Side-chain preferences of a minibinder directed at a Bacillus subtilis regulator

A lone tyrosine supplied the only aromatic ring in the site studied on the target, the fatty acid metabolism regulator protein of Bacillus subtilis. The site also included a leucine, a short loop and a basic N-terminal segment.

Target sequence: MKQKRPKYMQIIDAAVEVIAENGYHQSQVSKIAKQAGVADGTIYLYFKNKEDILISLFKEKMGQFIERMEEDIKEKATAKEKLALVISKHFSLLAGDHNLAIVTQLELRQSNLELRQKINEILKGYLNILDGILTEGIQSGEIKEGLDVRLARQMIFGTIDETVTTWVMNDQKYDLVALSNSVLELLVSGIHNK

Starting minibinder, 64 residues: HMTPEDKEMAAILTTLISILVPIIFAFWKYDDNSPDENDEELDSIEENLEDIVDALHHRLKELQ

Folding the sequences together gives this model.
């Protein structure tokens, strides 16, 4: 099926590239328009301003990932299998888009508080997936009944996120996806019953 | 620096954009209300309107 509003996604993809190359603060709407091959005025058919582009960028990339992940984990039986899928798909997404990884791990951290709050709202969907996995695992007996789910979810996400950040800081030189199983085993040994 | 001729052309282009943009928004609203429908001819018309607006914006920028 042909994607409707193709210039919307063209502009989002251009924004990822421009921000990765120039940094968040130096990424003007005109640079994004030029990269997308559209006139500056055309940007405003789709977006109110630069901040709207950045929020939409994260919403599209993270939202599509979250929606797909929610479907895909239903096909797995155990919390370990579901977590394995989350880790591998997270690493695969960013390993497949090096500019997106630079933007999300390095450049968006320098955004203003309002923008970061809106990005964090979108991130809640990801954290809810982790909460669901942990809660179901506790109910099934796979995961320790006394686990502090909120703390565990933050440590799991933090480990995944920092692994990506370290990879980005090392110029994306090694196979991020190959680390998936090692990260999984370290996390699982901390939360599973025996 | 704009000539009188450039100002007249800019007004024409601006008027065309002002007419076409609401039409594009109407297509987008129709699509939002009918997300499972697929009509390739209407989709092509809508995409062509977006391309025309982009071309009008390019031309307008050249005059300024």
């Amino acid at each position: 099926m042909k994607q409707k509003r193709p210039k919307y996604m063209q502009i989002i993809d251009a924004a990822v590239e421009v921000i990765a190359e120039n940094g968040y603060h130096q990424s003007q709407v005109s640079k994004i328009a030029k990269q997308a091959g559209v006139a500056d005025g055309t940007i405003y058919l789709y977006f109110k301003n630069k901040e709207d582009i950045l929020i939409s960028l994260f919403k599209e990339k993270m939202g599509q990932f979250i929606e797909r992940m929610e479907e895909d984990i239903k096909e797995k039986a155990t919390a370990k299998e579901k977590l394995a899928l989350v880790i591998s798909k997270h690493f695969s997404l960013l390993a497949g888009d090096h500019n997106l990884a630079i933007v999300t791990q390095l450049e968006l951290r320098q955004s203003n508080l309002e923008l970061r709050q809106k990005i964090n709202e979108i991130l809640k969907g990801y954290l809810n997936i982790l909460d669901g996995i942990l809660t179901e695992g506790i109910q099934s007996g796979e995961i320790k009944e006394g686990l502090d789910v909120r703390l565990a979810r933050q440590m799991i996400f933090g480990t995944i996120d920092e692994t990506v950040t370290t990879w980005v800081m090392n110029d994306q030189k090694y196979d991020l996806v190959a680390l998936s199983n090692s990260v999984l085993e370290l996390l699982v040994s901390g939360i599973h019953n025996k | 620096h704009m000539t009188p001729e450039d100002k007249e052309m800019a007004a024409i282009l601006t008027t065309l954009i002002s007419i076409l943009v609401p039409i594009i928004f109407a297509f987008w609203k129709y699509d939002d209300n009918s997300p499972d429908e697929n009509d390739e001819e209407l989709d092509s018309i809508e995409e062509n309107l977006e391309d025309i607006v982009d071309a009008l914006h390019h031309r307008l920028k050249e005059l300024q």

All structures and binding outcomes were estimated by computation, and none was measured. Each mutant of the binder was made from the running best, initially the starting design, and its mutations were carried forward only where stated.

1. The first mutant combined W28L, D43N and H58K. In the binder's first helix, W28 lay against target R5, L45 and Y46; in its second, D43 paired with target K4 and H58 hydrogen-bonded to the backbone of target A39. Against the running best, the mutant lost heavily on predicted binding. No reliable pose emerged, and this comparison alone could not apportion the loss.

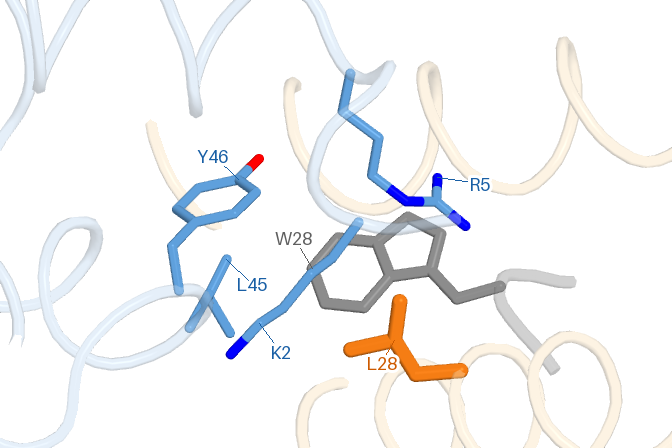
W28L beside target K2, R5, L45 and Y46, with the old side chain gray, the new one orange and target residues blue. Only one of the repeated predictions is pictured each time, with dashes for its possible hydrogen bonds; some don't hold up in repeat predictions, and the text doesn't count them.

2. D32E lengthened a first-helix acid that formed a salt bridge with target R5. With this mutation, modelled binding held steady. E32 had no stable partner, but new bridges, including binder E46 to target R5, may have compensated.

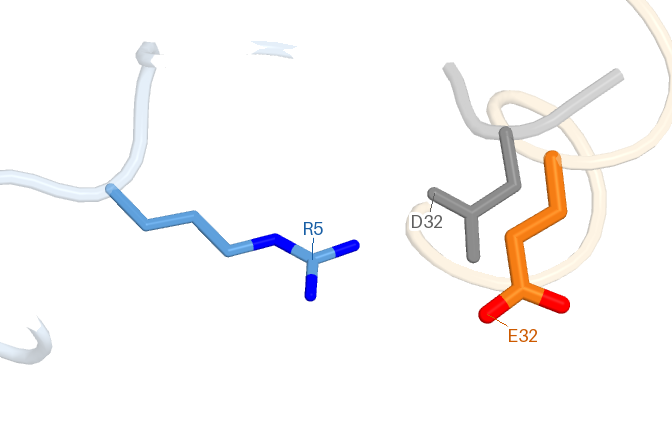
D32E beside target R5.

3. D54T altered a second-helix aspartate that touched target K7 and V38 and hydrogen-bonded to target T42 and the A39 backbone. The direction of predicted binding was steeply downward. The complex could not be placed reliably; threonine presumably lacked the reach and charge of the carboxylate.

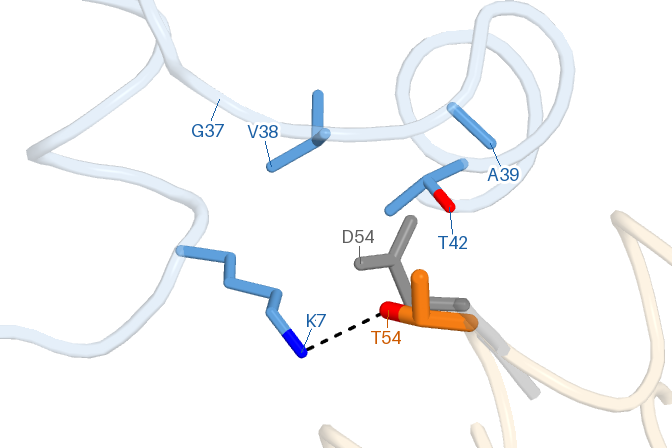
D54T among target K7, V38, A39 and T42.

4. H58K alone replaced the histidine bonded to the backbone of target A39. The mutant's affinity was estimated to be close to that of the running best. Lysine lay against target V38 and A39 and bonded to the G37 backbone, apparently an even exchange.

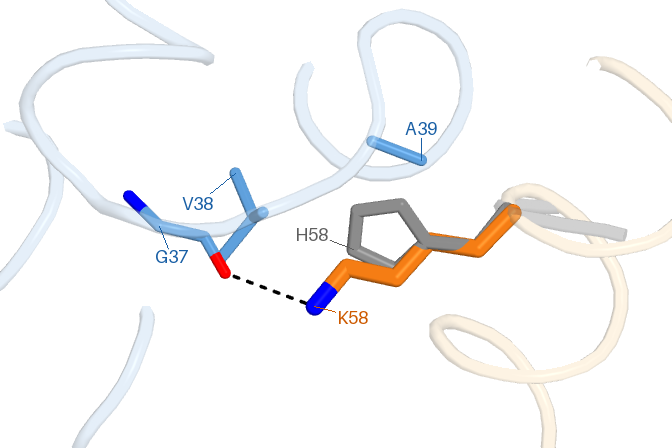
H58K beside target G37, V38 and A39.

5. W28F reduced the ring system resting on target R5, L45 and Y46. According to the prediction, this mutant bound worse than the running best. Its pose was uncertain, but a smaller ring probably covered that surface less fully.

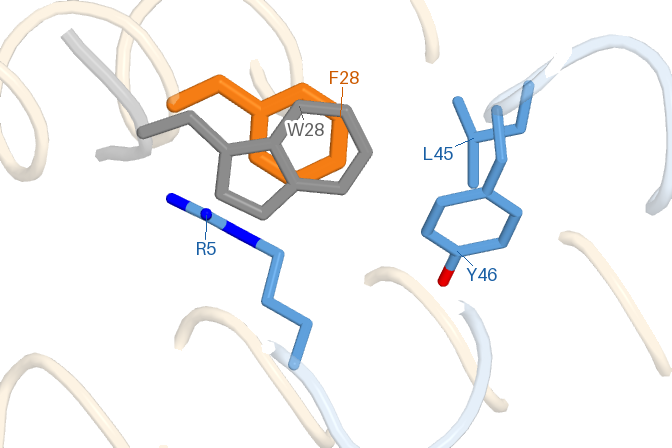
W28F beside target R5, L45 and Y46.

6. W28L alone substituted a branched aliphatic group for the same tryptophan. In essence, it pushed computed binding far downward, leaving no dependable pose. This mutation was enough to explain the first mutant's loss, and suggested that hydrophobicity could not replace reach and a flat face.

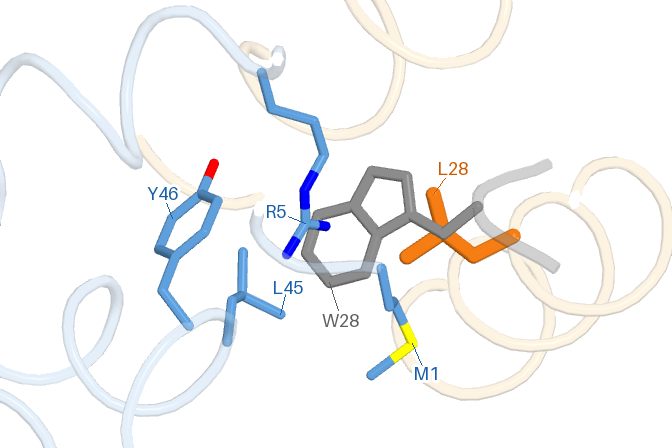
W28L beside target M1, R5, L45 and Y46.

7. W28Q, E50Y and D54W replaced that tryptophan, a second-helix glutamate hydrogen-bonded to target Y46, and the aspartate bonded to target T42. Against the running best, the combination was predicted to lose by a wide margin. With three sets of contacts at stake and no trustworthy pose, the individual effects were inseparable.

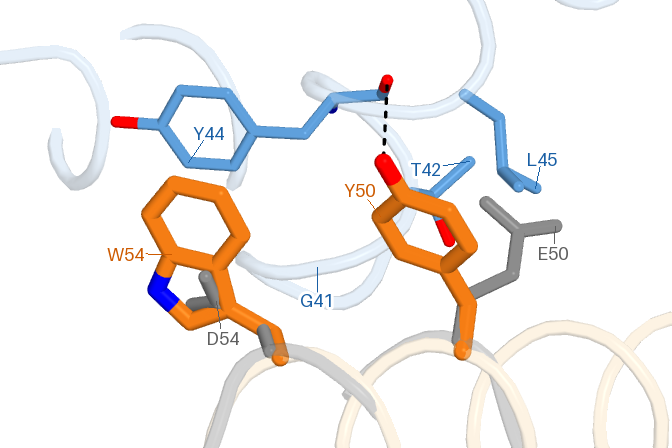
E50Y and D54W near target G41, T42, Y44 and L45, with the old binder laid onto the new pose.

8. W28E put an acid where tryptophan had covered target R5, L45 and Y46. With it, predicted binding weakened sharply, and the pose was unresolved. Any attraction to the arginine seemingly could not repay the lost packing.

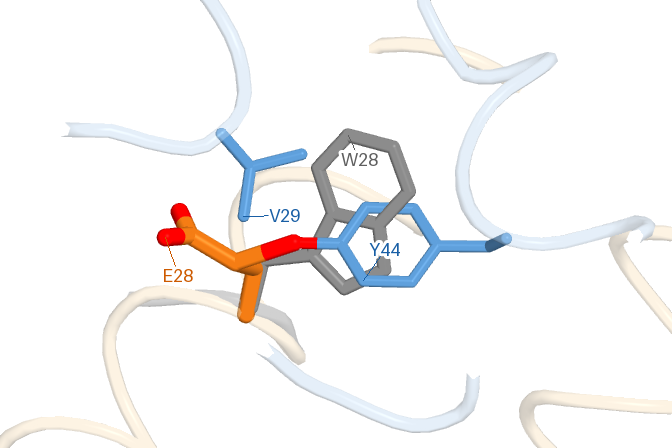
W28E near target V29 and Y44, with the old binder laid onto the new pose.

9. D43W exchanged the aspartate paired with target K4 for a large aromatic residue. Predicted binding moved upward, and the mutant became the running best. W43 lay along target Q3, K4 and R5, while binder D31, E46 and E50 replaced D32 as salt-bridge partners of that arginine. Either the broader packing or the rearranged charges could have helped.

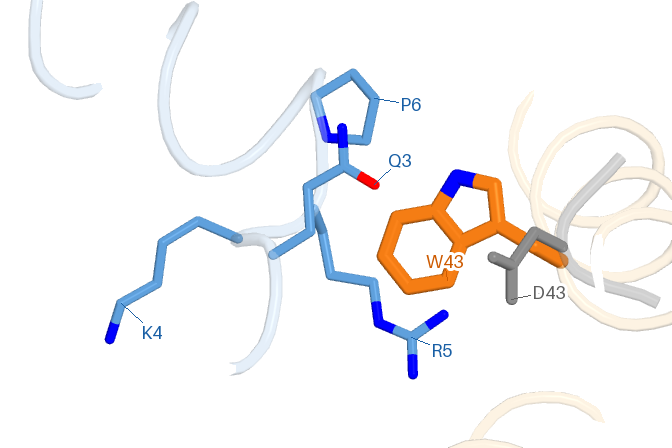
D43W beside target Q3, K4, R5 and P6.

10. V21T and F25K changed two first-helix residues touching target L45, while E46I removed a second-helix bridge to target R5. Affinity was estimated to be near that of the running best. T21 and K25 still touched the leucine, and I46 packed against the arginine. Retained packing might explain the tie, as might opposing effects.

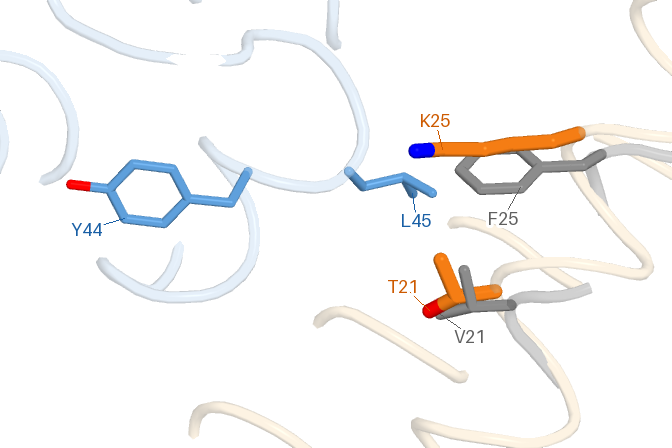
F25K and V21T beside target Y44 and L45.

11. D32E was made in the W43 background, where D32 only grazed target K2. According to the prediction, the mutant bound much as the running best did. The E32 backbone hydrogen-bonded to target K2, and binder W43 to target Q3, but such bonds near a chain end may have been worth little.

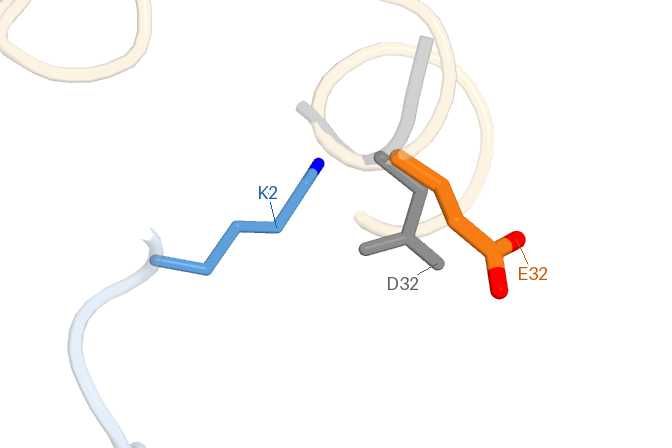
D32E beside target K2.

12. D51F, D54S and H57T altered second-helix residues that respectively paired with target K7, bonded to target A39 and T42, and rested on target G41. Together they drove computed binding far downward. No credible pose remained; losing D54 was a plausible cause, given D54T, but was not isolated here.

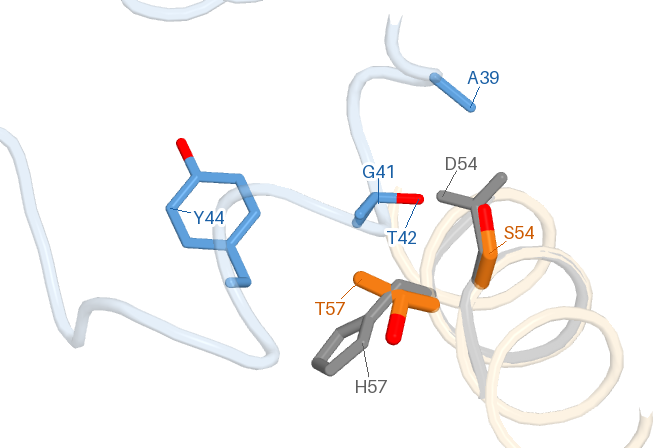
D54S and H57T near target A39, G41, T42 and Y44, with the old binder laid onto the new pose.

13. K61E reversed a charge, late in the second helix, that paired with target D40. Against the running best, it was predicted to tie. E61 hydrogen-bonded to the backbone of target D40 and G41. Free amides at the start of a helix suit a carboxylate, which perhaps offset repulsion from the target aspartate.

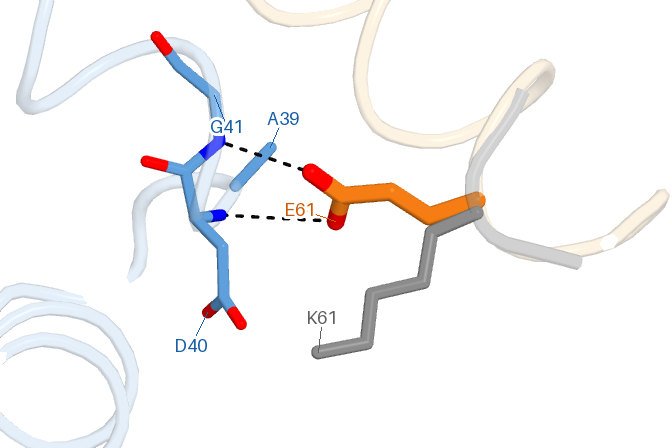
K61E beside target A39, D40 and G41.

14. W28R, H57Y and H58F replaced the tryptophan on target R5, L45 and Y46 and the histidines on target G41 and A39. With all three, modelled binding held level. Despite their like charges, R28 packed against target R5, and it also touched target Y46 and bonded to the L45 backbone. Both new rings contacted target A39 and its neighbours. Arginine's length and planar tip may have imitated tryptophan, or the rings may have masked a loss.

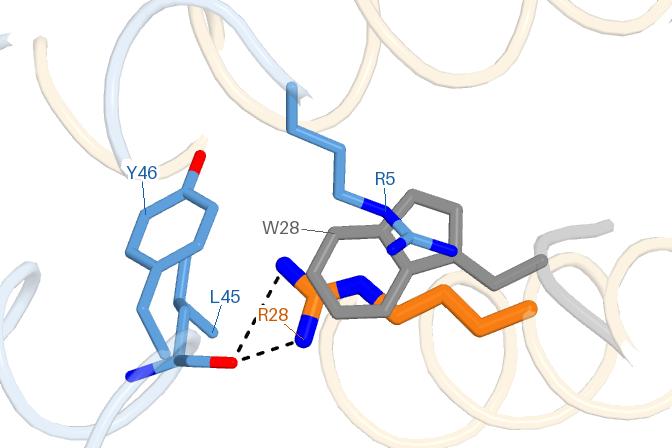
W28R beside target R5, L45 and Y46.

15. W28E, now alongside binder W43, again removed the ring on target R5, L45 and Y46. The predicted direction of binding was sharply downward, with no settled pose. Tryptophan at position 43 apparently could not make up for it.

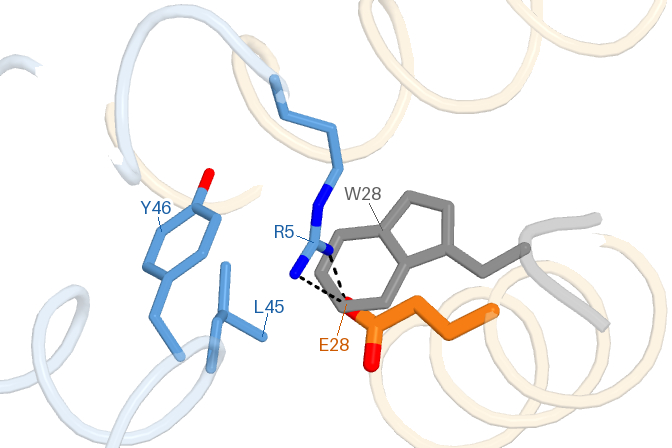
W28E beside target R5, L45 and Y46.

16. D54Y substituted a bulky ring for the carboxylate bonded to target A39 and T42. The mutant's affinity was estimated to be far below that of the running best. Its placement was unreliable, but losses with both threonine and tyrosine pointed to a need for the carboxylate itself.

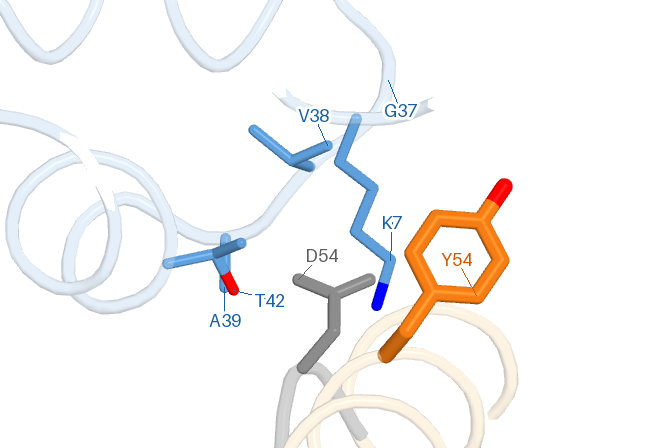
D54Y among target K7, V38, A39 and T42.

17. E37Q neutralized a binder loop residue hydrogen-bonded to the backbone of target K2. By prediction, the mutant bound about as well as the running best. Q37 made no lasting contact, suggesting that the bond was dispensable.

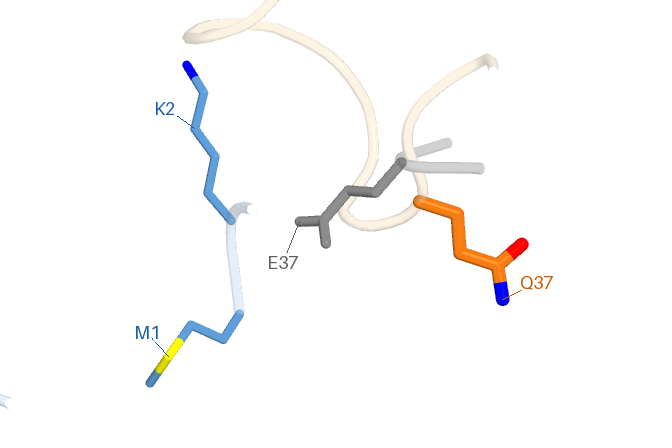
E37Q near target M1 and K2.

18. F25K, W43D and K61E replaced the phenylalanine on target L45, the tryptophan along target Q3 to R5, and the lysine paired with target D40. Overall, they nudged predicted binding slightly upward, and all three were carried forward. K25 scarcely reached the leucine, the restored D43 paired with target K4, and E61 bonded to the backbone of target D40 and G41. These contacts did not readily explain the gain, since D43W had helped and K61E alone had tied.

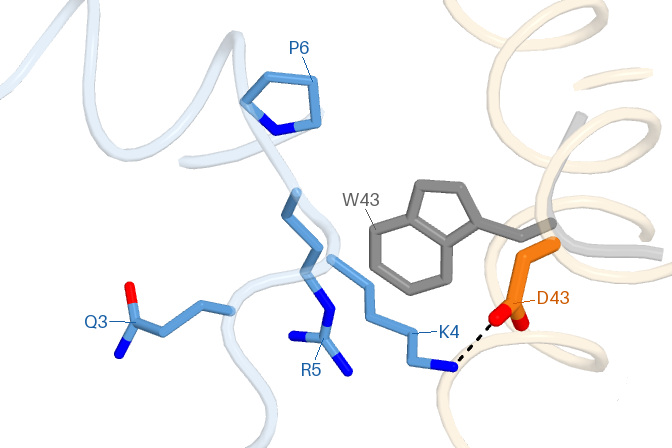
W43D beside target Q3, K4, R5 and P6.

19. E46I replaced a glutamate that by then had no persistent target contact. Against the running best, it won on predicted binding and was retained. I46 packed against target R5, which now paired with binder D31 and D43 instead of D32. Nonpolar support probably suited an arginine already surrounded by acids. The same mutation had been part of a tie in the tenth mutant, where it removed a salt bridge and came with other changes.

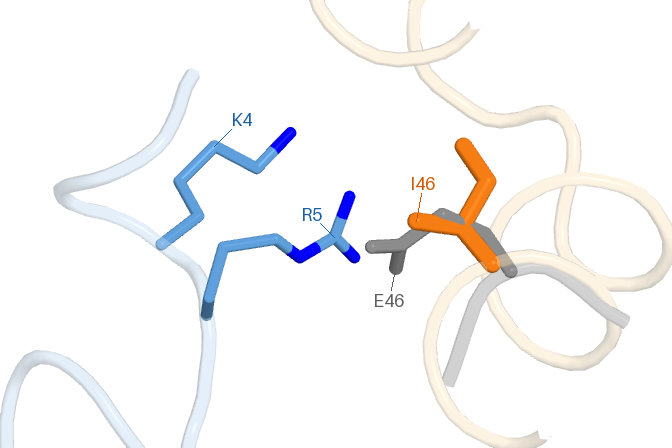
E46I beside target K4 and R5.

This last mutant was the best overall, differing from the start by F25K, E46I and K61E. Its predicted binding was far better than that of the starting design, although confidence in its modelled interface was moderate.

Final sequence: HMTPEDKEMAAILTTLISILVPIIKAFWKYDDNSPDENDEELDSIIENLEDIVDALHHRLEELQ

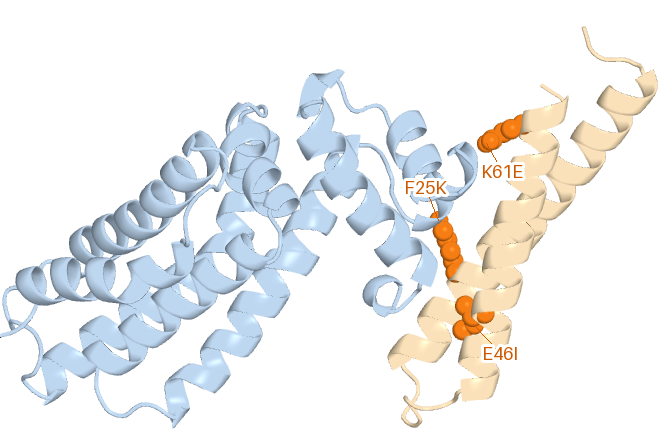
The final complex, with the target pale blue, the binder pale orange and side chains differing from the start as orange spheres.

The predictions favored a binder anchored at two positions: tryptophan at 28, spanning target R5, L45 and Y46, and aspartate at 54, bonded to target T42 and the A39 backbone. Around target R5, they favored acids at binder positions 31, 43 and 50 with isoleucine at 46, although tryptophan at 43 helped in the starting background. Binder V21 and I24 supplied nonpolar contact with target L45, and binder D51 paired with target K7, but none was tested alone.

Binder positions 25, 32, 37, 58 and 61 were more permissive, with lysine at 25 and glutamate at 61 favored only in combination. The predictions argued against replacing D54, and against leucine, glutamate or, less severely, phenylalanine at 28, where arginine was tolerated in a mutant that also carried two new aromatic residues.